Our starting design is a helical minibinder of 80 residues, and the modelling finds no convincing way for it to sit on its target, the MAM domain of human receptor-type tyrosine-protein phosphatase mu.

Here is the target: TFSGGCLFDEPYSTCGYSQSEGDDFNWEQVNTLTKPTSDPWMPSGSFMLVNASGRPEGQRAHLLLPQLKENDTHCIDFHYFVSSKSNSPPGLLNVYVKVNNGPLGNPIWNISGDPTRTWNRAELAISTFWPNFYQVIFEVITSGHQGYLAIDEVKVLGHPCTR

And here is the starting binder: PALYKYIASDFERGVSFEEIQEKMRAIIAQRRALGESREDIKFIFDQSLSRMREDAGREDPEILRKVERIFAFALREVDQ

Here is the predicted structure of the unmutated complex.
């Protein structure tokens, strides 16, 4: 269904997701079940990935969700994964809500990219009010260290978050 | 989606344990052929199992028990 979620088992554009031309690099869509990899630091499954290795500090990649439904309370539920061979975070993961054509402002949620090599779940509450347009944006900012950041199973729910 | 969800979907569609076990063997064999260590192959199943347990309140408990049995099989199979 349309509600702005994506399981990433089909091309992300089919979910209405897009990527910015005004940032530094793009997220990659990966399916390790149909195209296995020998890299044990990548997660398994089908997801959106940032490979931070080889990138200088401060490079940004933006993944844009479709416009949220008007006059609703949304719960944005997603999983994220961070890994690195070193003990250093490969980057930061930020979530923004863009209102109309305004600036991104401060992220509504972020994490420092601790490379636990695990999937973690996050829930974010967003309320939308006519006549404004709201768009969720996932951002990675690279740290200059090697590693991966990924997101998966993004859900946009039309009810309050459960936790 | 996570690996466990593909397995759960298979069970929901009526795919046999035996068929899913063969899929796990194929994944393991493929990773071995790519040169991954025993520990790194086990990580694939451990990370998905951990994610499934974090999500446990959202899935059919009977299906999740079957998926756990498949992961237990896969982890033993890696040790072969």
């Amino acid at each position: 269904t349309f509600s702005g979620g994506c399981l990433f088992d089909e091309p992300y554009s089919t979910c209405g997701y897009s990527q910015s031309e005004g940032d530094d690099f793009n997220w990659e869509q990966v399916n390790t079940l149909t195209k296995p990899t020998s890299d044990p630091w990548m997660p398994s499954g089908s997801f959106m990935l940032v490979n931070a290795s080889g990138r200088p500090e401060g490079q940004r990649a933006h993944l844009l969700l479709p416009q949220l439904k008007e006059n609703d309370t949304h719960c944005i539920d997603f999983h994220y994964f961070v890994s690195s061979k070193s003990n250093s975070p490969p980057g930061l993961l930020n979530v923004y809500v863009k209102v109309n054509n305004g600036p991104l402002g401060n992220p509504i949620w972020n994490i420092s990219g601790d490379p636990t090599r695990t999937w973690n779940r996050a829930e974010l509450a967003i309320s939308t009010f006519w006549p404004n347009f709201y768009q969720v944006i996932f951002e990675v900012i690279t740290s200059g260290h090697q590693g991966y950041l990924a997101i998966d199973e993004v859900k946009v729910l039309g009810h309050p978050c459960t936790r | 989606p996570a690996l466990y969800k593909y397995i759960a979907s298979d069970f929901e569609r009526g795919v046999s344990f035996e068929e899913i076990q063969e899929k796990m063997r194929a994944i393991i064999a493929q990773r071995r052929a790519l040169g991954e260590s025993r520990e790194d192959i086990k990580f694939i199943f451990d990370q998905s199992l951990s994610r499934m347990r974090e999500d446990a309140g959202r899935e059919d408990p009977e299906i999740l028990r079957k998926v756990e049995r498949i992961f237990a099989f896969a982890l033993r199979e890696v040790d072969q």

Every structure and outcome we discuss is computed rather than measured, so any could be mistaken. All mutations are in the binder, and each mutant is built on and compared with the best design so far, which I call the template.

## Mutant 1: F43→D

We begin in helix 3 with F43→D, which ranks lower. An aromatic ring gives way to a small acid, but with neither version reliably placed, contacts cannot tell us why that matters.

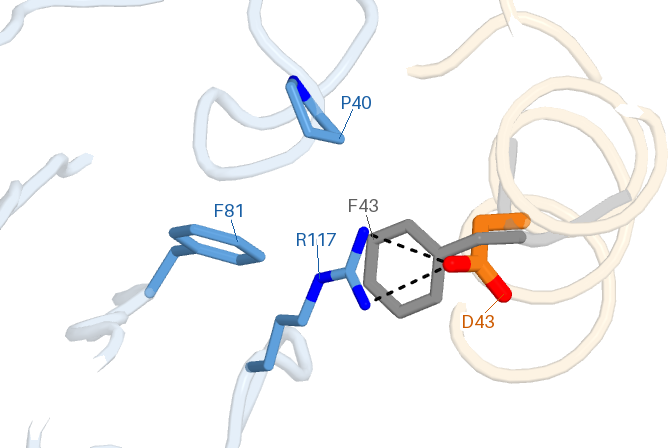
F43→D, with the old side chain in gray, the new one in orange, and target P40, F81 and R117 in blue. Only one of the repeated predictions is pictured each time, with dashes for its possible hydrogen bonds; a bond that most other predictions lack is treated as absent in the text.

## Mutant 2: R58→H

R58→H, in a loop, leaves the ranking about level. The side chain is now shorter and mostly neutral, and the docking remains uncertain.

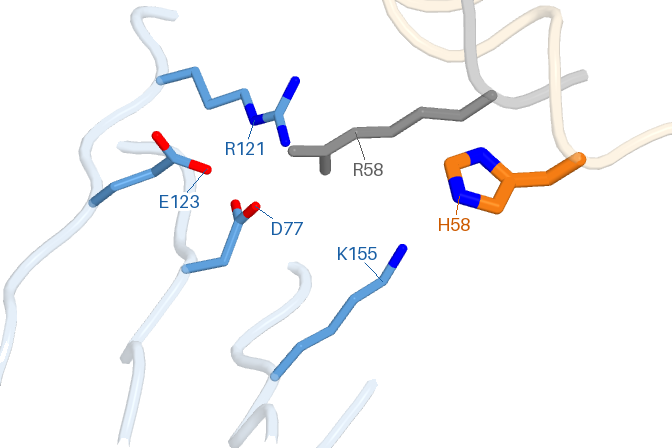
R58→H with target D77, R121, E123 and K155.

## Mutant 3: R58→P

With R58→P, predicted affinity hardly moves. Proline removes the charge and restricts the backbone, yet no clear binding mode emerges.

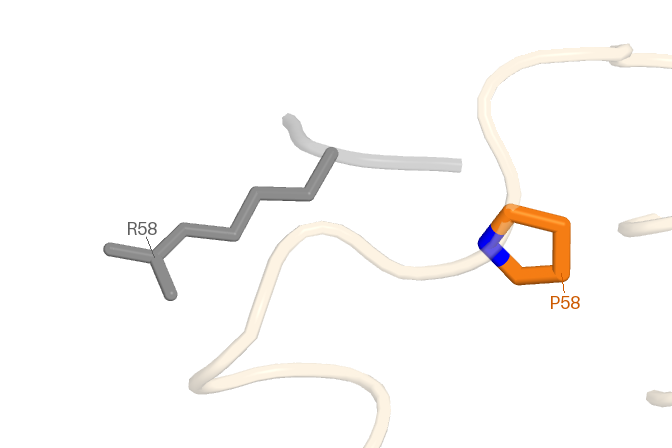
R58→P, with the old binder overlaid on the new pose and no target residue near enough to draw.

## Mutant 4: F43→Y

F43→Y is comparable by the score. Tyrosine keeps the ring that aspartate removed, which may be why it is tolerated, though we have no trustworthy contacts to check.

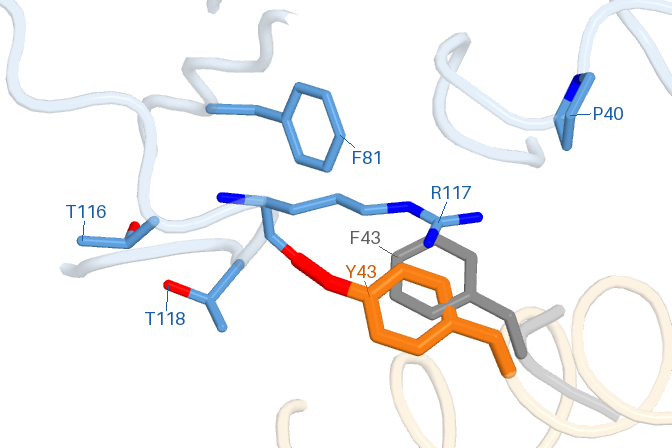
F43→Y with target P40, F81 and R117.

## Mutant 5: R51→H

R51→H is expected to hurt. Helix 3 loses a long, positive side chain, but the binder's placement is too uncertain to name a lost partner.

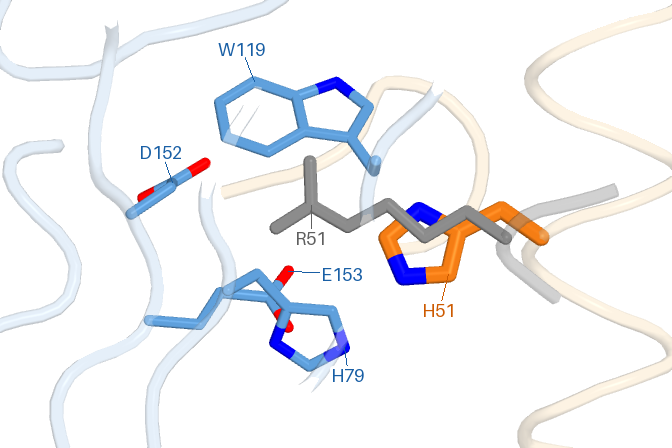
R51→H with target H79, W119, D152 and E153.

## Mutant 6: P1→Q, R51→M and E54→W

Together, P1→Q, R51→M and E54→W rank lower. They alter the N-terminus and helix 3 at once, still without a settled interface, so we cannot assign blame.

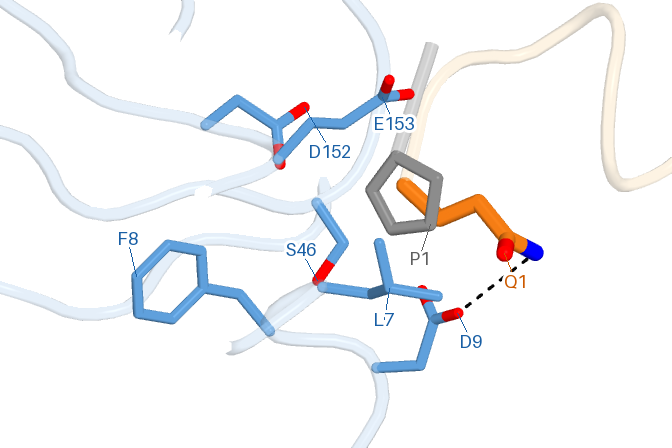
P1→Q with target L7, D9, S46 and E153.

## Mutant 7: K5→W, R31→Q and F43→Y

Combine K5→W, R31→Q and F43→Y, in helices 1, 2 and 3, and predicted affinity falls. The tyrosine was neutral alone, which casts suspicion on the other two or on the combination. No dependable contacts decide the matter.

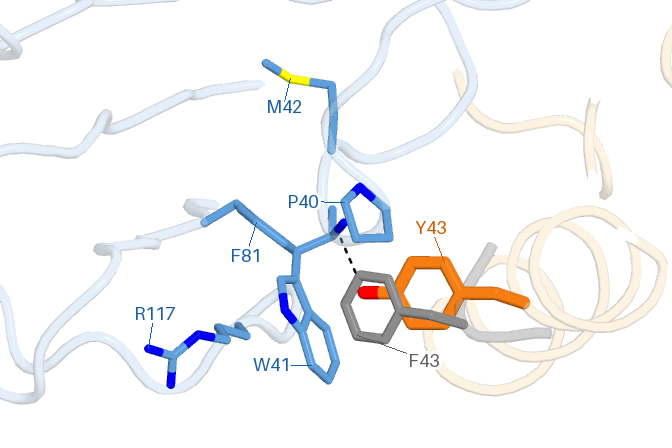
F43→Y with target P40, W41, M42, F81 and R117.

## Mutant 8: R58→Q

R58→Q ranks about the same, and the docking stays unresolved. As with histidine and proline, losing this loop's charge seems to matter little to the starting design.

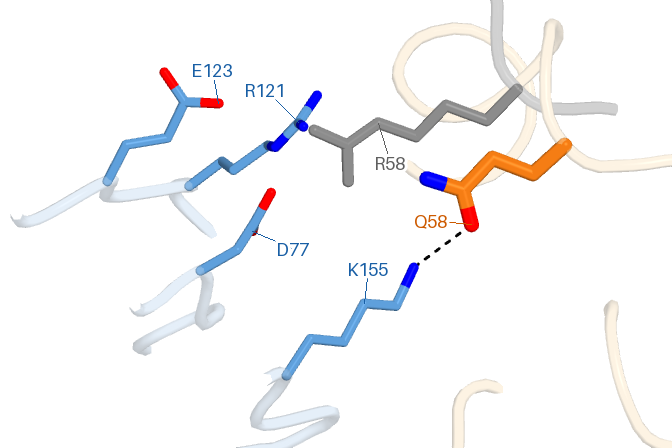
R58→Q with target D77, R121, E123 and K155.

## Mutant 9: E54→L

With E54→L, the modelled interaction gets far stronger. The binder now has a defined seat: L54, on helix 3, rests against target H79, W119, N120 and R121, and its backbone hydrogen-bonds to that arginine.

Why might leucine suit this spot? It can cover the target's aromatic surfaces without the cost of pulling a charged glutamate out of water. This mutant becomes our template.

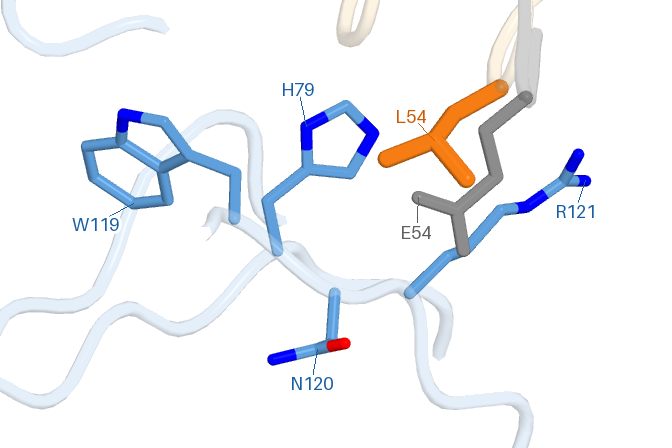
E54→L with target H79, W119, N120 and R121.

## Mutant 10: R38→P

R38→P makes little difference to the ranking. Neither residue, early in helix 3, keeps in touch with the target. The hydrogen bond from binder L54 to target R121 disappears, suggesting that it matters less than the leucine's packing. We keep the template.

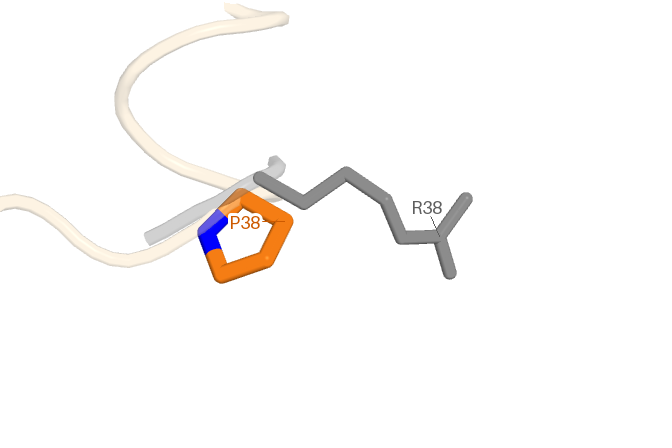
R38→P, with no target residue close enough to show.

## Mutant 11: R51→K

For R51→K, predicted affinity rises sharply. Yet lysine has the same partners as arginine: it hydrogen-bonds to target H79, lies against H79, W119 and D152, and forms salt bridges with D152 and E153.

The differences lie elsewhere. Binder Q47 meets target S44, and binder D55 gains a salt bridge to target R121, though it also nears the like-charged D77. Binder P1 and K5 lose their packing against target S46 and E153, respectively. Helix 3 may settle differently, but these contacts do not clearly explain so large a gain. K51 joins L54 in the template.

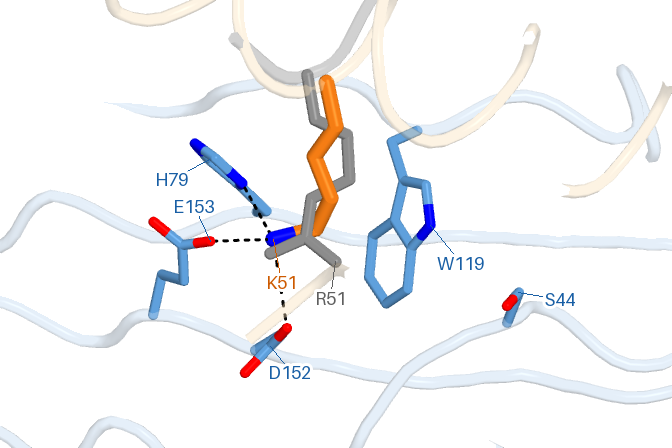
R51→K with target S44, H79, W119, D152 and E153.

## Mutant 12: A2→N

Near the N-terminus, A2→N is inferior by the score. Alanine grazes target L33, S44, G45, D152 and E153; asparagine trades the two acids for a glancing contact with target W119. Binder Y6 gains a hydrogen bond to target D9, but binder R31 leaves target P36, and binder D55 loses its salt bridge to target K155. Perhaps the larger side chain nudges the interface out of place.

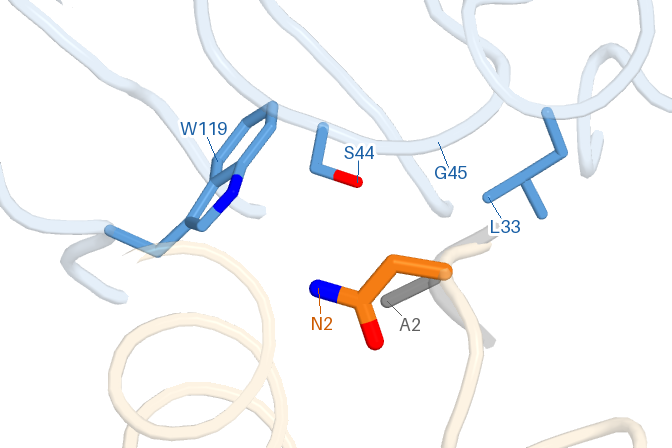
A2→N with target L33, S44, G45 and W119.

## Mutant 13: Q30→L

Q30→L, in helix 2, weakens the modelled interaction. Glutamine brushes target P36, whereas leucine finds no lasting partner, so it probably adds hydrophobic surface without covering any of the target. Binder R58 also loses a salt bridge to target E123, although some new packing appears elsewhere.

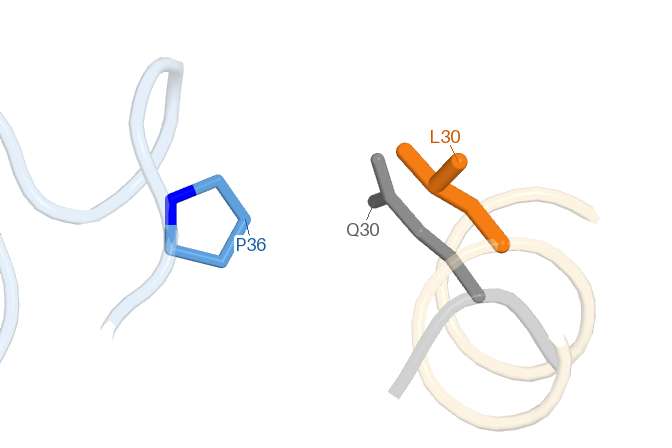
Q30→L with target P36.

## Mutant 14: P1→N

P1→N probably ranks lower. Proline nestles against target L7, D9 and E153, with a backbone hydrogen bond to S46. Asparagine keeps that bond and adds others to target L7, D9 and D152, but stops packing against E153, while binder K51 loses its packing with target H79. Extra hydrogen bonds need not pay, perhaps because they only replace bonds to water. Proline stays.

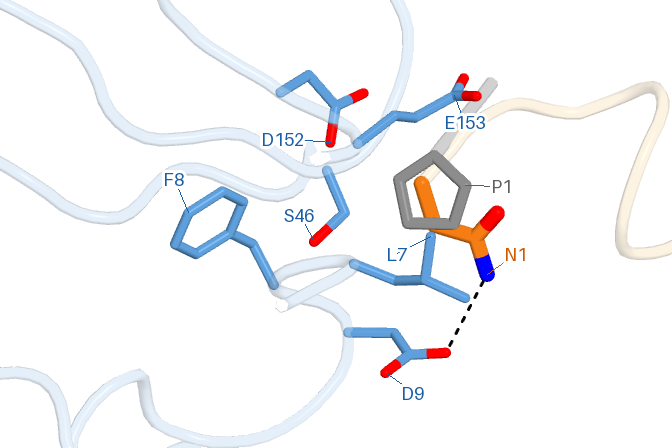
P1→N with target L7, D9, S46, D152 and E153.

## Mutant 15: E36→L, K51→R and K66→L

The trio E36→L, K51→R and K66→L ranks higher. In a binder loop, E36 only skimmed target P36 and T37; L36 now lies against target S38 and P40, and binder L34 picks up target T37. R51 keeps the salt bridges to target D152 and E153 but lacks the hydrogen bond to H79, and binder D55 loses its bridge to target R121. Position 66, in helix 4, makes no persistent contact either way.

The new loop packing is a plausible cause, especially as arginine earlier ranked well below lysine, but nothing isolates it. All three mutations enter the template.

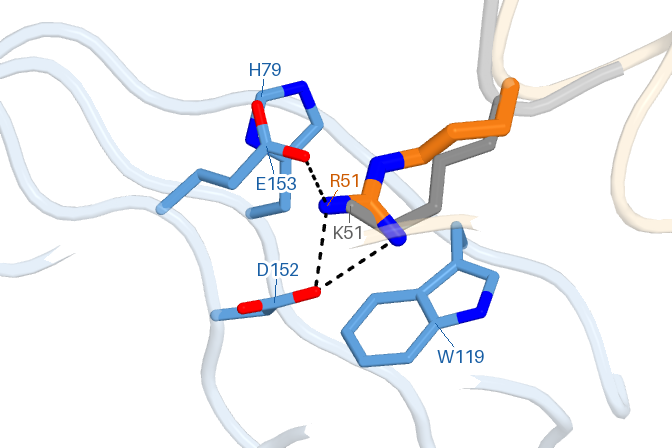
K51→R with target H79, W119, D152 and E153.

## Mutant 16: R51→N

With R51→N, predicted affinity falls. Short, neutral asparagine gives up the salt bridges to target D152 and E153 and keeps only a faint contact with W119. The whole binder shifts, and its P1 loses the backbone hydrogen bond to target S46. Position 51 appears to need both reach and positive charge, consistent with the earlier histidine result.

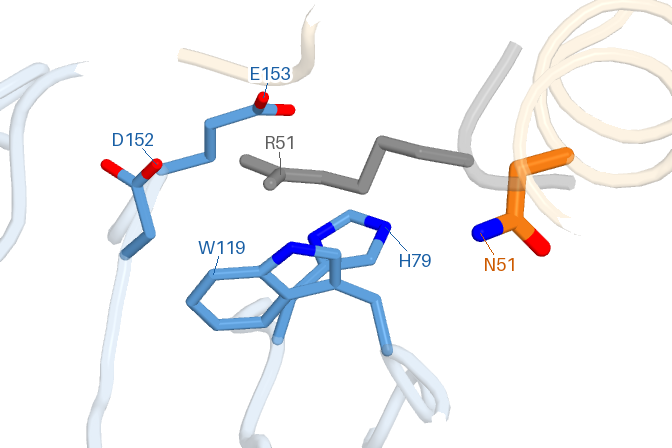
R51→N with target H79, W119, D152 and E153.

## What this target wants

The best design is mutant 15, which ranks far above the start and has a confidently predicted interface. With position 51 back to arginine, its net mutations are E36→L, E54→L and K66→L.

Here is its sequence: PALYKYIASDFERGVSFEEIQEKMRAIIAQRRALGLSREDIKFIFDQSLSRMRLDAGREDPEILRLVERIFAFALREVDQ

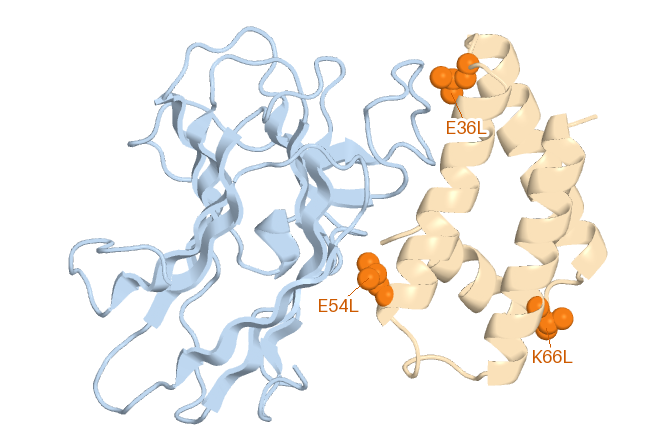
The whole final complex, with the target in pale blue, the binder in pale orange, and side chains that differ from the start as orange spheres.

The predictions favor an interface built on helix 3. They favor leucine at binder position 54, against target W119 and N120, and a long, positive side chain at 51, lying along target H79 and W119 to reach D152 and E153. Lysine ranks far higher than arginine in the direct comparison, and is untested alongside L36 and L66. On the same helix, Q47 hydrogen-bonds to target S44 and W119, while D40 and F43 engage target R117.

Around that core, the predictions favor a small residue at binder position 2 and probably proline at 1. Leucine at 36, against target S38 and P40, looks useful, though it is tested only in company. They discourage short, neutral residues at 51, aspartate in place of the ring at 43, and leucine at 30, where it finds no target surface to cover.